The nanobody covered a mostly helical surface of its target, a NIF system FeS cluster assembly NifU N-terminal domain-containing protein from Pseudomonadota. On this surface, leucines, alanines and an isoleucine offered hydrophobic footholds among acidic and basic side chains, with a short loop completing the site.

The target sequence, possibly one domain of the full protein: MDYESEVKQRFLSPNRVKSFEEGIAGVVSGESSDRTLNVWVRFQVQVINGLIRTIRFNVYGCPYTVAAVDWAAEWLEGRETGALLDLGMIDRRKELGVPVDRLGKLLLIEDAAAACQKKLERLTTQDGN

The starting nanobody: EVQLVESGGGLVQPGGSLRLSCAASGRTSGIYRMGWFRQAPGQEREFVALIGLRSGRTDYSDSAKGRFTISRDNAKNTVYLQMNSLKPEDTGVYFCAARDLLSLSNFYWGQGTQVTVSS

This is the structural model for those sequences.
């Protein structure tokens, strides 16, 4: 499958485009946006025992951005929460085979994931007080 | 705030080597990725290398792979860029960059260090 086919498949049928029900324990949300780039990304991750058990996303952007977010969610699922800071979308663009218009779009995806980790660390800090 | 101080730039002949250093100071507890971008005159700033301070995972541009190595010393809040087999096209100002979990909007940037590769 060439990269254009994978991008189209992920864009047309993203696997994780759902929100969690309210009140589910262990869920945090993180997002990022930029009006100039016309991109908005939100991840919601359910964390159980330090692992990302389930991840959902919402995205507004071009098909390449949607495919990149879907790939990032797939890569994160099942990993330890520290992976939220390790997406490395800049290098991983070659694994996707996706030409990306701007570095900024890739950084916004990383920001949304990092925002999830920021919330997890704040919850841990407050609980440890 | 986070401050980034670069060092190690200079003039070198083609095929030579340089080692850049970037020390982070100030509120460093949220810094989770650091690395290097470069800018030649009249060009946009371009990605060179990044390293995750928690995981050690590295990312390189195509032009850096195989020639440059990024590394870290977490005890000193310092990252290094070992640049080997330097070419004239590597000439530019090299900026240290850091991502801070406590302020996600942008990179923090250093002042830059000049690297010149010329006979």
């Amino acid at each position: 499958m060439d990269y254009e086919s994978e991008v189209k498949q992920r864009f047309l049928s993203p696997n994780r485009v759902k929100s969690f029900e309210e009140g589910i324990a262990g869920v945090v949300s993180g997002e990022s946006s930029d009006r100039t780039l016309n991109v908005w990304v939100r991840f919601q991750v359910q964390v159980i025992n330090g692992l990302i058990r389930t991840i959902r996303f919402n995205v507004y952007g071009c098909p390449y951005t949607v495919a990149a977010v879907d790939w990032a969610a797939e890569w994160l699922e099942g990993r330890e929460t520290g992976a939220l800071l390790d997406l490395g979308m800049i290098d991983r663009r070659k694994e996707l085979g996706v030409p990306v218009d701007r570095l900024g779009k890739l950084l916004l995806i990383e920001d949304a994931a990092a925002a999830c980790q920021k919330k997890l660390e704040r919850l841990t800090t407050q609980d440890g007080n | 705030e986070v401050q980034l101080v670069e060092s190690g730039g200079g003039l070198v002949q083609p095929g030579g080597s340089l080692r850049l250093s970037c020390a982070a100071s100030g509120r460093t507890s949220g810094i989770y990725r650091m690395g290097w971008f470069r800018q030649a005159p009249g060009q946009e700033r371009e990605f060179v290398a990044l390293i995750g301070l928690r995981s050690g995972r590295t990312d390189y541009s195509d032009s850096a792979k195989g020639r440059f190595t990024i590394s870290r010393d977490n005890a000193k809040n310092t990252v290094y860029l070992q640049m080997n087999s330097l070419k004239p096209e590597d000439t530019g100002v090299y900026f240290c960059a850091a991502r801070d979990l406590l302020s996600l909007s942008n990179f923090y940037w250093g002042q830059g260090t000049q690297v010149t590769v010329s006979s």

All structures and all gains or losses in binding were computed predictions, and none was checked by experiment. Residues are numbered sequentially along each chain, without an antibody numbering scheme. Every mutation was in the binder, and each mutant was built on and compared with the running best, initially the starting nanobody.

## Mutant 1: Leu50Trp

Leu50Trp, in CDR2, was predicted to leave binding about the same and was not kept. The leucine had only grazed target Ile90, and the much larger tryptophan found no lasting partner. Binder Arg33 gained a hydrogen bond to the backbone of target Leu87, but this brought no net advantage.

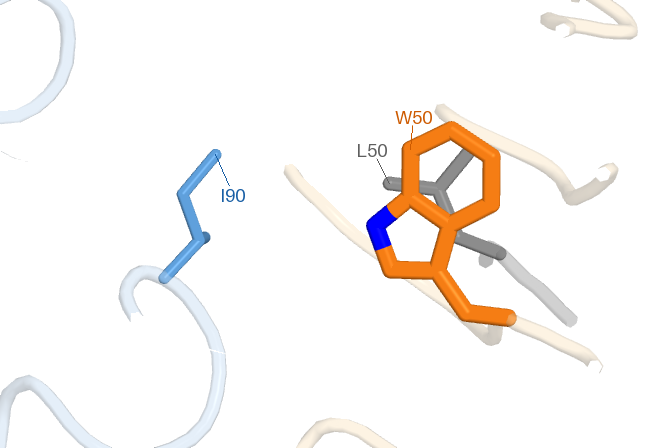
Leu50Trp is shown near target Ile90, with the old side chain in gray, the new one in orange and the target in blue. Dashes in these pictures mark polar contacts in a single prediction; the text goes by what most predictions agree on, which may be fewer bonds.

## Mutant 2: Leu104Ile

With Leu104Ile in CDR3, the nanobody was predicted to bind better, and it became the running best. Leucine had rested against target Ala114 and Ala115. Isoleucine kept both and also reached target Asp111 and Lys118. The two side chains are equal in size, but isoleucine branches closer to the backbone, a shape that probably fitted better over the small alanines of this helix.

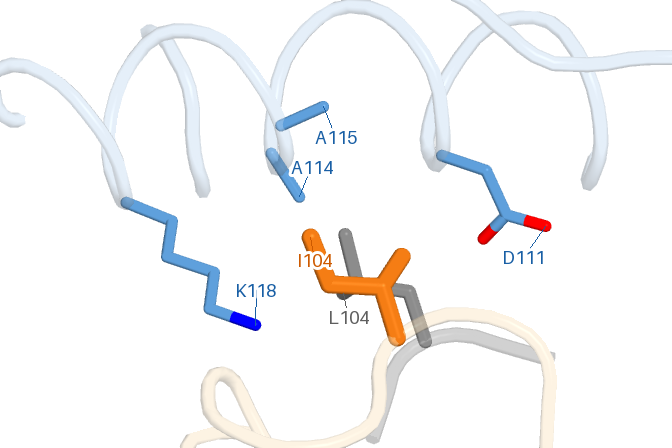
Leu104Ile is shown with target Asp111, Ala114, Ala115 and Lys118.

## Mutant 3: Leu101Val

Leu101Val, also in CDR3, was expected to hurt binding badly and was discarded. The leucine had nestled among target Leu85, Ala114 and Lys118, spanning separate stretches of the chain. The mutant could not be placed reliably on the target, so its contacts were unknown. Valine is one carbon shorter and may have lacked the reach to fill this spot.

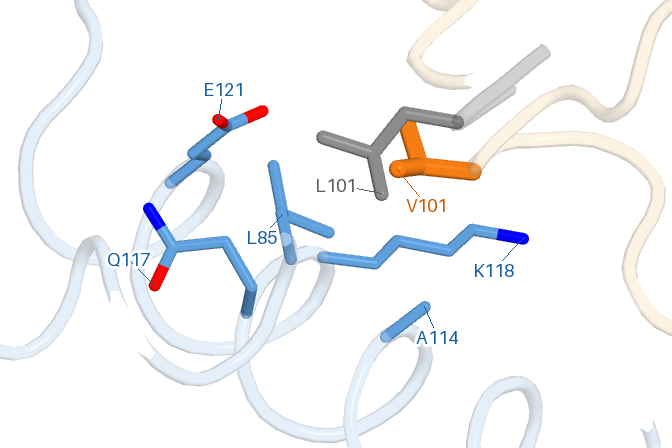
Leu101Val is shown with target Leu85, Ala114, Gln117, Lys118 and Glu121.

## Mutant 4: Leu101Asn

The Leu101Asn mutant was predicted to bind far worse, so leucine stayed. Again no dependable model of the complex emerged. Asparagine has roughly the outline of leucine but ends in a polar amide. Burying that group against target Leu85 and Ala114 would plausibly cost hydrogen bonds to water without replacing them.

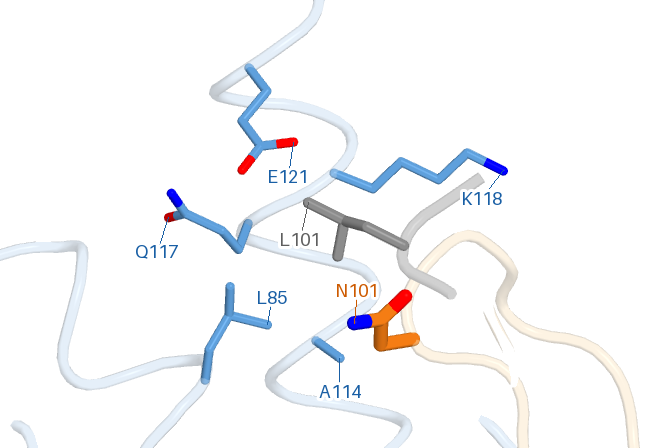
Leu101Asn is shown with target Leu85, Ala114, Gln117, Lys118 and Glu121.

## Mutant 5: Arg54Lys

Arg54Lys, in CDR2, was expected to hurt severely and was dropped. The arginine had lain against target Leu85 while forming a salt bridge with target Glu121. With lysine, the position of the binder became uncertain. Since the positive charge was preserved, the likely loss was arginine's longer reach or its flat guanidinium group, which can pack and donate several hydrogen bonds at once.

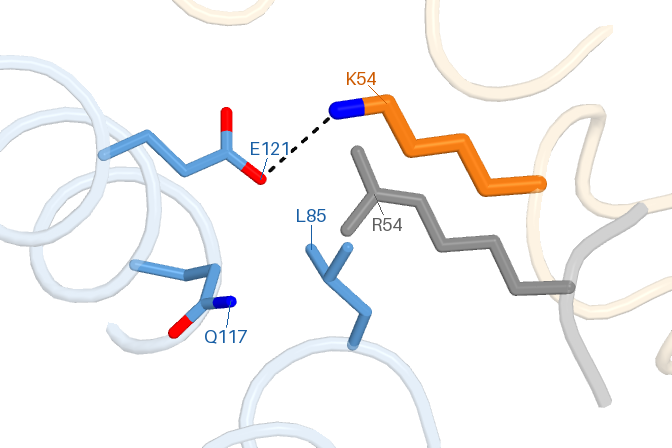
Arg54Lys is shown with target Leu85, Gln117 and Glu121.

## Mutant 6: Asp59Tyr, Arg99Asn and Ser105Asn

A mutant combining Asp59Tyr in CDR2 with Arg99Asn and Ser105Asn in CDR3 was predicted to bind far worse, and none of the three was kept. Binder Asp59 had leaned on target Ile90 and the like-charged Asp91. Binder Arg99 had formed a salt bridge with target Asp111, which binder Ser105 just brushed. Losing that bridge may have mattered, but with three simultaneous mutations and no trustworthy structure, the blame could not be assigned.

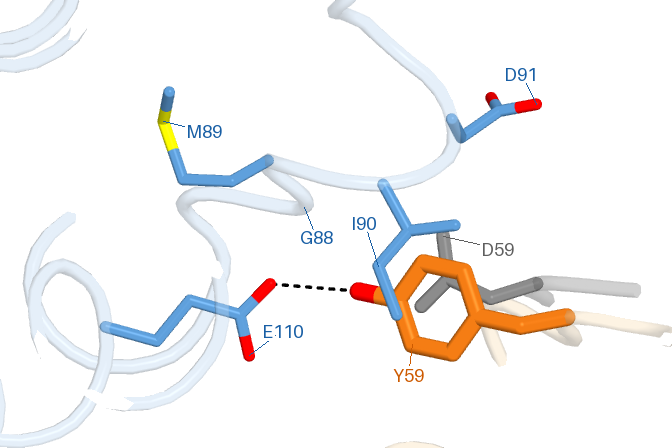
Asp59Tyr is shown with target Gly88, Met89, Ile90, Asp91 and Glu110.

## Mutant 7: Leu101Phe

Leu101Phe was expected to hurt greatly and was rejected. It gave no convincing binding arrangement, perhaps because the rigid ring was too bulky for the space among target Leu85, Ala114 and Lys118. A smaller, a polar and a larger replacement had now all fared poorly, suggesting that this position needed leucine's shape as well as its hydrophobicity.

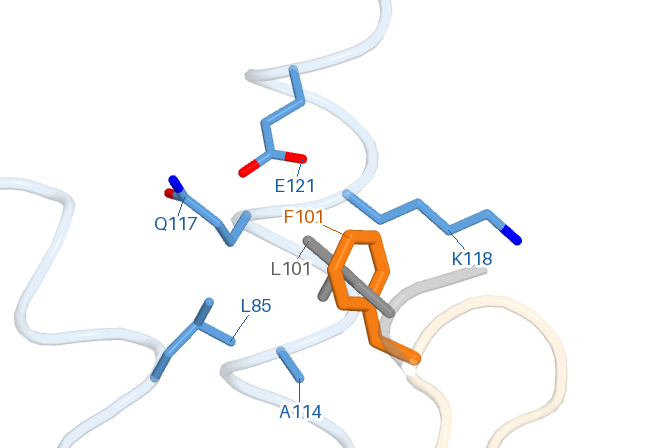
Leu101Phe is shown with target Leu85, Ala114, Gln117, Lys118 and Glu121.

## Mutant 8: Leu102Phe

One residue further along CDR3, Leu102Phe gave a mutant predicted to bind worse, and it was set aside. The leucine had used its backbone to hydrogen-bond with target Lys118. Phenylalanine only skimmed that lysine, which bonded to the backbone of binder Leu101 instead. The ring may have shifted the loop, since a side chain can alter even contacts made by the main chain.

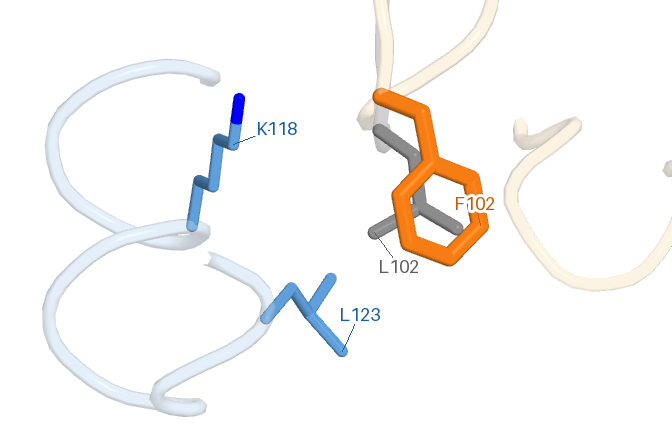
Leu102Phe is shown with target Lys118 and Leu123.

## Mutant 9: Ser105Gly

Ser105Gly, in CDR3, was expected to help, and it joined Leu104Ile in the running best. Serine and glycine each made only glancing contact with target Asp111, so the contacts did not explain the gain. Glycine has no side chain and allows unusual backbone angles, which might have let the loop settle more comfortably.

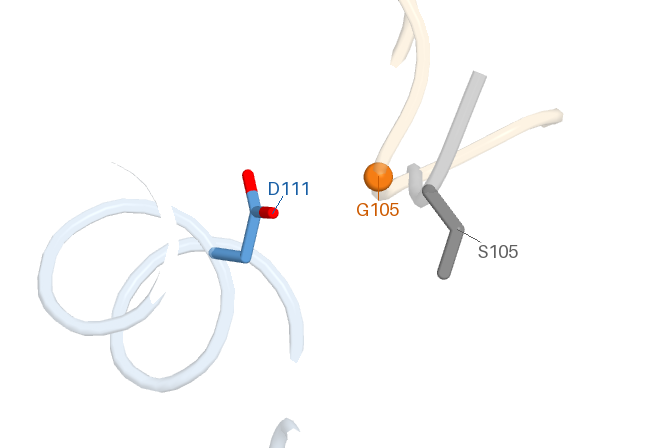
Ser105Gly is shown with target Asp111.

## Mutant 10: Tyr32Trp

Tyr32Trp, in CDR1, made little difference to predicted binding, and the running best stood. Tyrosine had touched target Leu85, and the larger indole extended to target Ala114 as well. Elsewhere, binder Ser55, Asp59 and Arg99 gained packing against target Asp86, Gly88 and Leu107, respectively. Extra contacts alone were thus no guarantee of a better design.

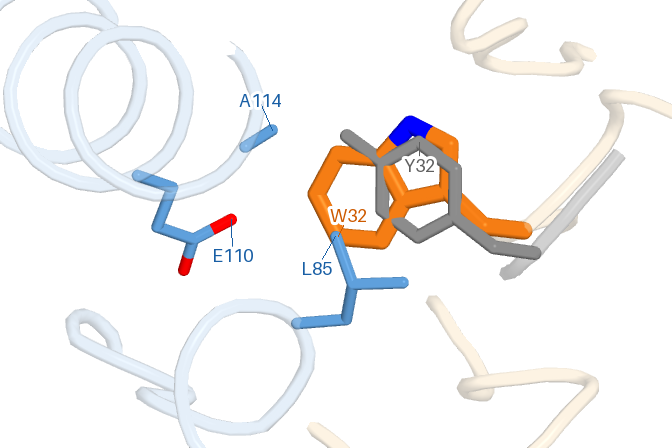
Tyr32Trp is shown with target Leu85, Glu110 and Ala114.

## Mutant 11: Ser29Glu

Ser29Glu, in CDR1, was expected neither to help nor to hurt and was not retained. Neither side chain engaged the target consistently, so the added charge probably remained in water. Binder Asp59 lost its packing against target Asp91 at no evident cost.

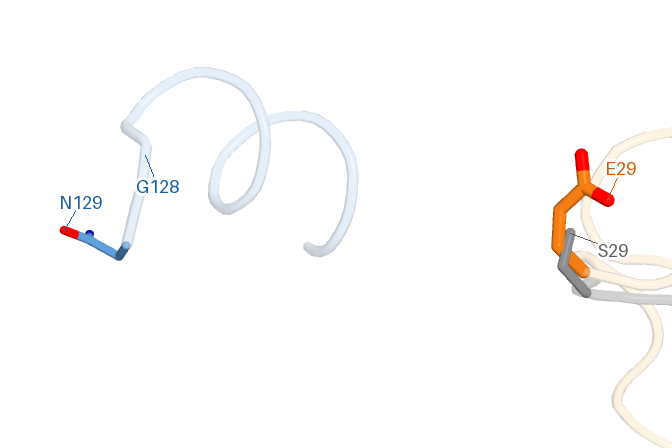
Ser29Glu is shown with target Gly128 and Asn129.

## Mutant 12: Gly105Asn

With Gly105Asn, the nanobody was predicted to bind worse, so glycine remained. Asparagine kept the faint contact with target Asp111 and added an equally faint one with target Ser32, which hardly accounted for the loss. Glycine had now outperformed both serine and asparagine, consistent with a loop position that favored flexibility or minimal bulk.

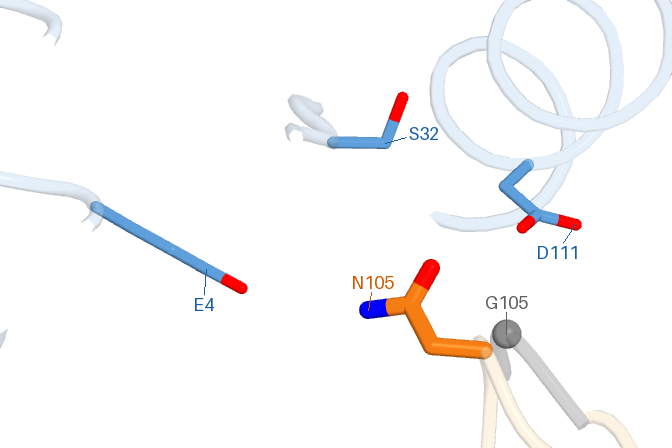
Gly105Asn is shown with target Glu4, Ser32 and Asp111.

## Mutant 13: Tyr32Trp, Arg99Lys and Asp100Ser

Together, Tyr32Trp in CDR1 and Arg99Lys and Asp100Ser in CDR3 were expected to help, and all three entered the running best. The tryptophan kept tyrosine's contact with target Leu85 and added target Glu110 and Ala114. The lysine preserved arginine's salt bridge with target Asp111, while binder position 100 had no stable target contact before or after. Binder Ser55 also gained packing against target Asp86.

Because Tyr32Trp alone had been neutral, the gain seemed to require one or both CDR3 mutations, possibly in concert with the tryptophan. Removing a negative charge from a loop facing acidic target residues was one plausible contribution, but no mutant tested it separately.

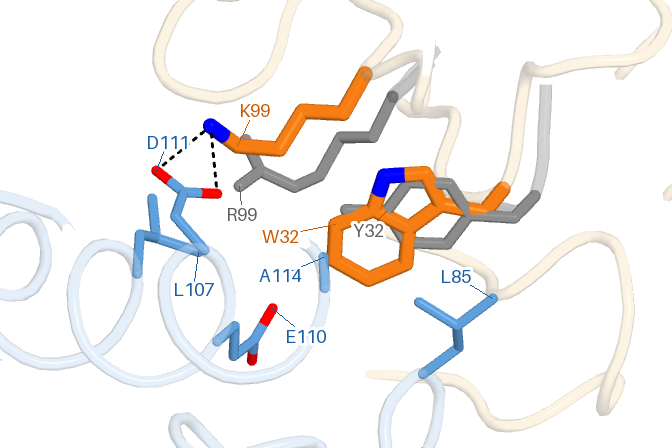
Tyr32Trp and Arg99Lys are shown with target Leu85, Leu107, Glu110, Asp111 and Ala114.

## Mutant 14: Leu50His, Leu101Val and Gly105Gln

The mutant carrying Leu50His, Leu101Val and Gly105Gln was predicted to bind far worse and was abandoned. Binder Leu50 had lightly touched target Ile90 and Leu107, as binder Gly105 had target Asp111. Binder Leu101 had been more deeply involved, packing against target Leu85, Ala114 and Lys118 and hydrogen-bonding to that lysine through its backbone. No reliable complex was obtained. Leu101Val had been very damaging alone in an earlier background and could have sufficed here, though the other mutations may have contributed.

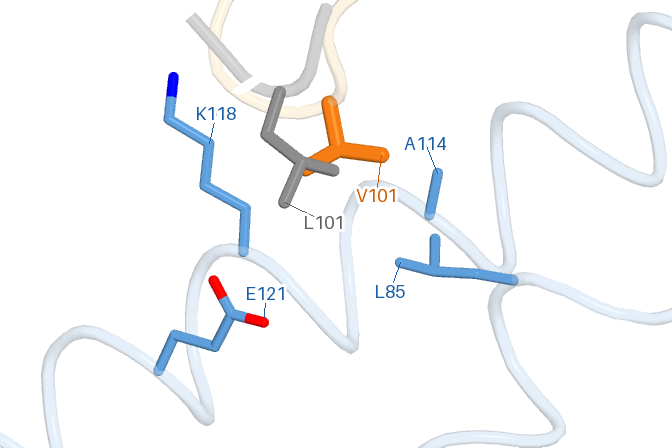
Leu101Val, laid onto the earlier design's pose, is shown with target Leu85, Ala114, Lys118 and Glu121.

## Mutant 15: Asp59Ser

The Asp59Ser mutant was predicted to bind about as well as the running best and was not adopted. The CDR2 aspartate had packed against target Ile90 and Asp91 and hydrogen-bonded to the latter's backbone, despite their like charges. Serine removed the repulsion, stayed against Ile90 and hydrogen-bonded to Asp91, but no longer packed against it. The relief and the lost packing may have cancelled out.

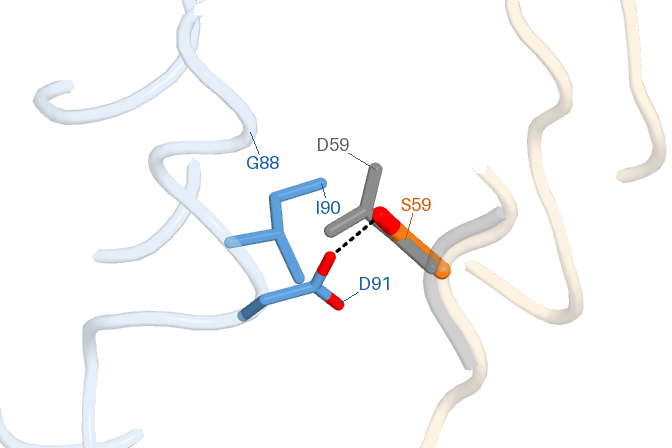
Asp59Ser is shown with target Gly88, Ile90 and Asp91.

## The final design and what the target favored

The best design overall was mutant 13, which carried Tyr32Trp, Arg99Lys, Asp100Ser, Leu104Ile and Ser105Gly. It was predicted to bind far better than the starting nanobody, and its interface was modelled with confidence.

The final sequence: EVQLVESGGGLVQPGGSLRLSCAASGRTSGIWRMGWFRQAPGQEREFVALIGLRSGRTDYSDSAKGRFTISRDNAKNTVYLQMNSLKPEDTGVYFCAAKSLLSIGNFYWGQGTQVTVSS

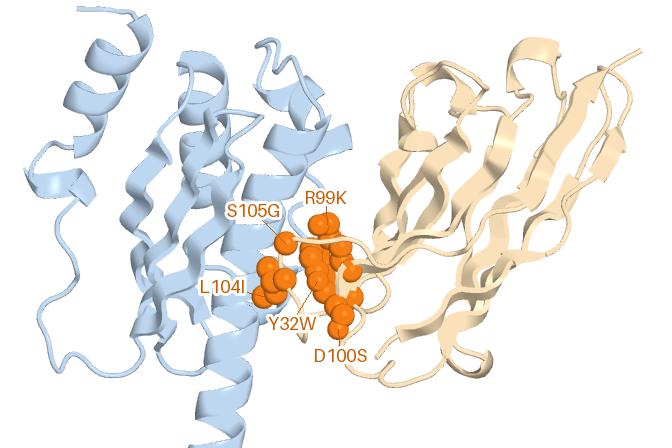
The final complex is shown with the target in pale blue, the binder in pale orange and the side chains that differ from the start as orange spheres.

The predictions favored closely fitted aliphatic side chains in CDR3: leucine at binder position 101, among target Leu85, Ala114 and Lys118, and isoleucine at 104, over target Ala114 and Ala115. Either tyrosine or tryptophan served at binder position 32, beside target Leu85. Binder Phe47 covered target Ile90 and Leu103, and binder Phe107 covered target Leu107, although neither phenylalanine was varied.

The target's acidic helix residues were met by positive charges. Arginine was strongly preferred to lysine at binder position 54, opposite target Glu121, whereas either could bridge from position 99 to target Asp111. Binder Arg33, never mutated, paired with target Glu110. Glycine did best at binder position 105, and positions 29, 50 and 59 tolerated the single mutations tried.

The predictions argued against valine, asparagine or phenylalanine at binder position 101, phenylalanine at 102 and asparagine at 105. Above all, they favored leaving binder Leu101 and Arg54 in place, since even conservative substitutions there were expected to hurt badly.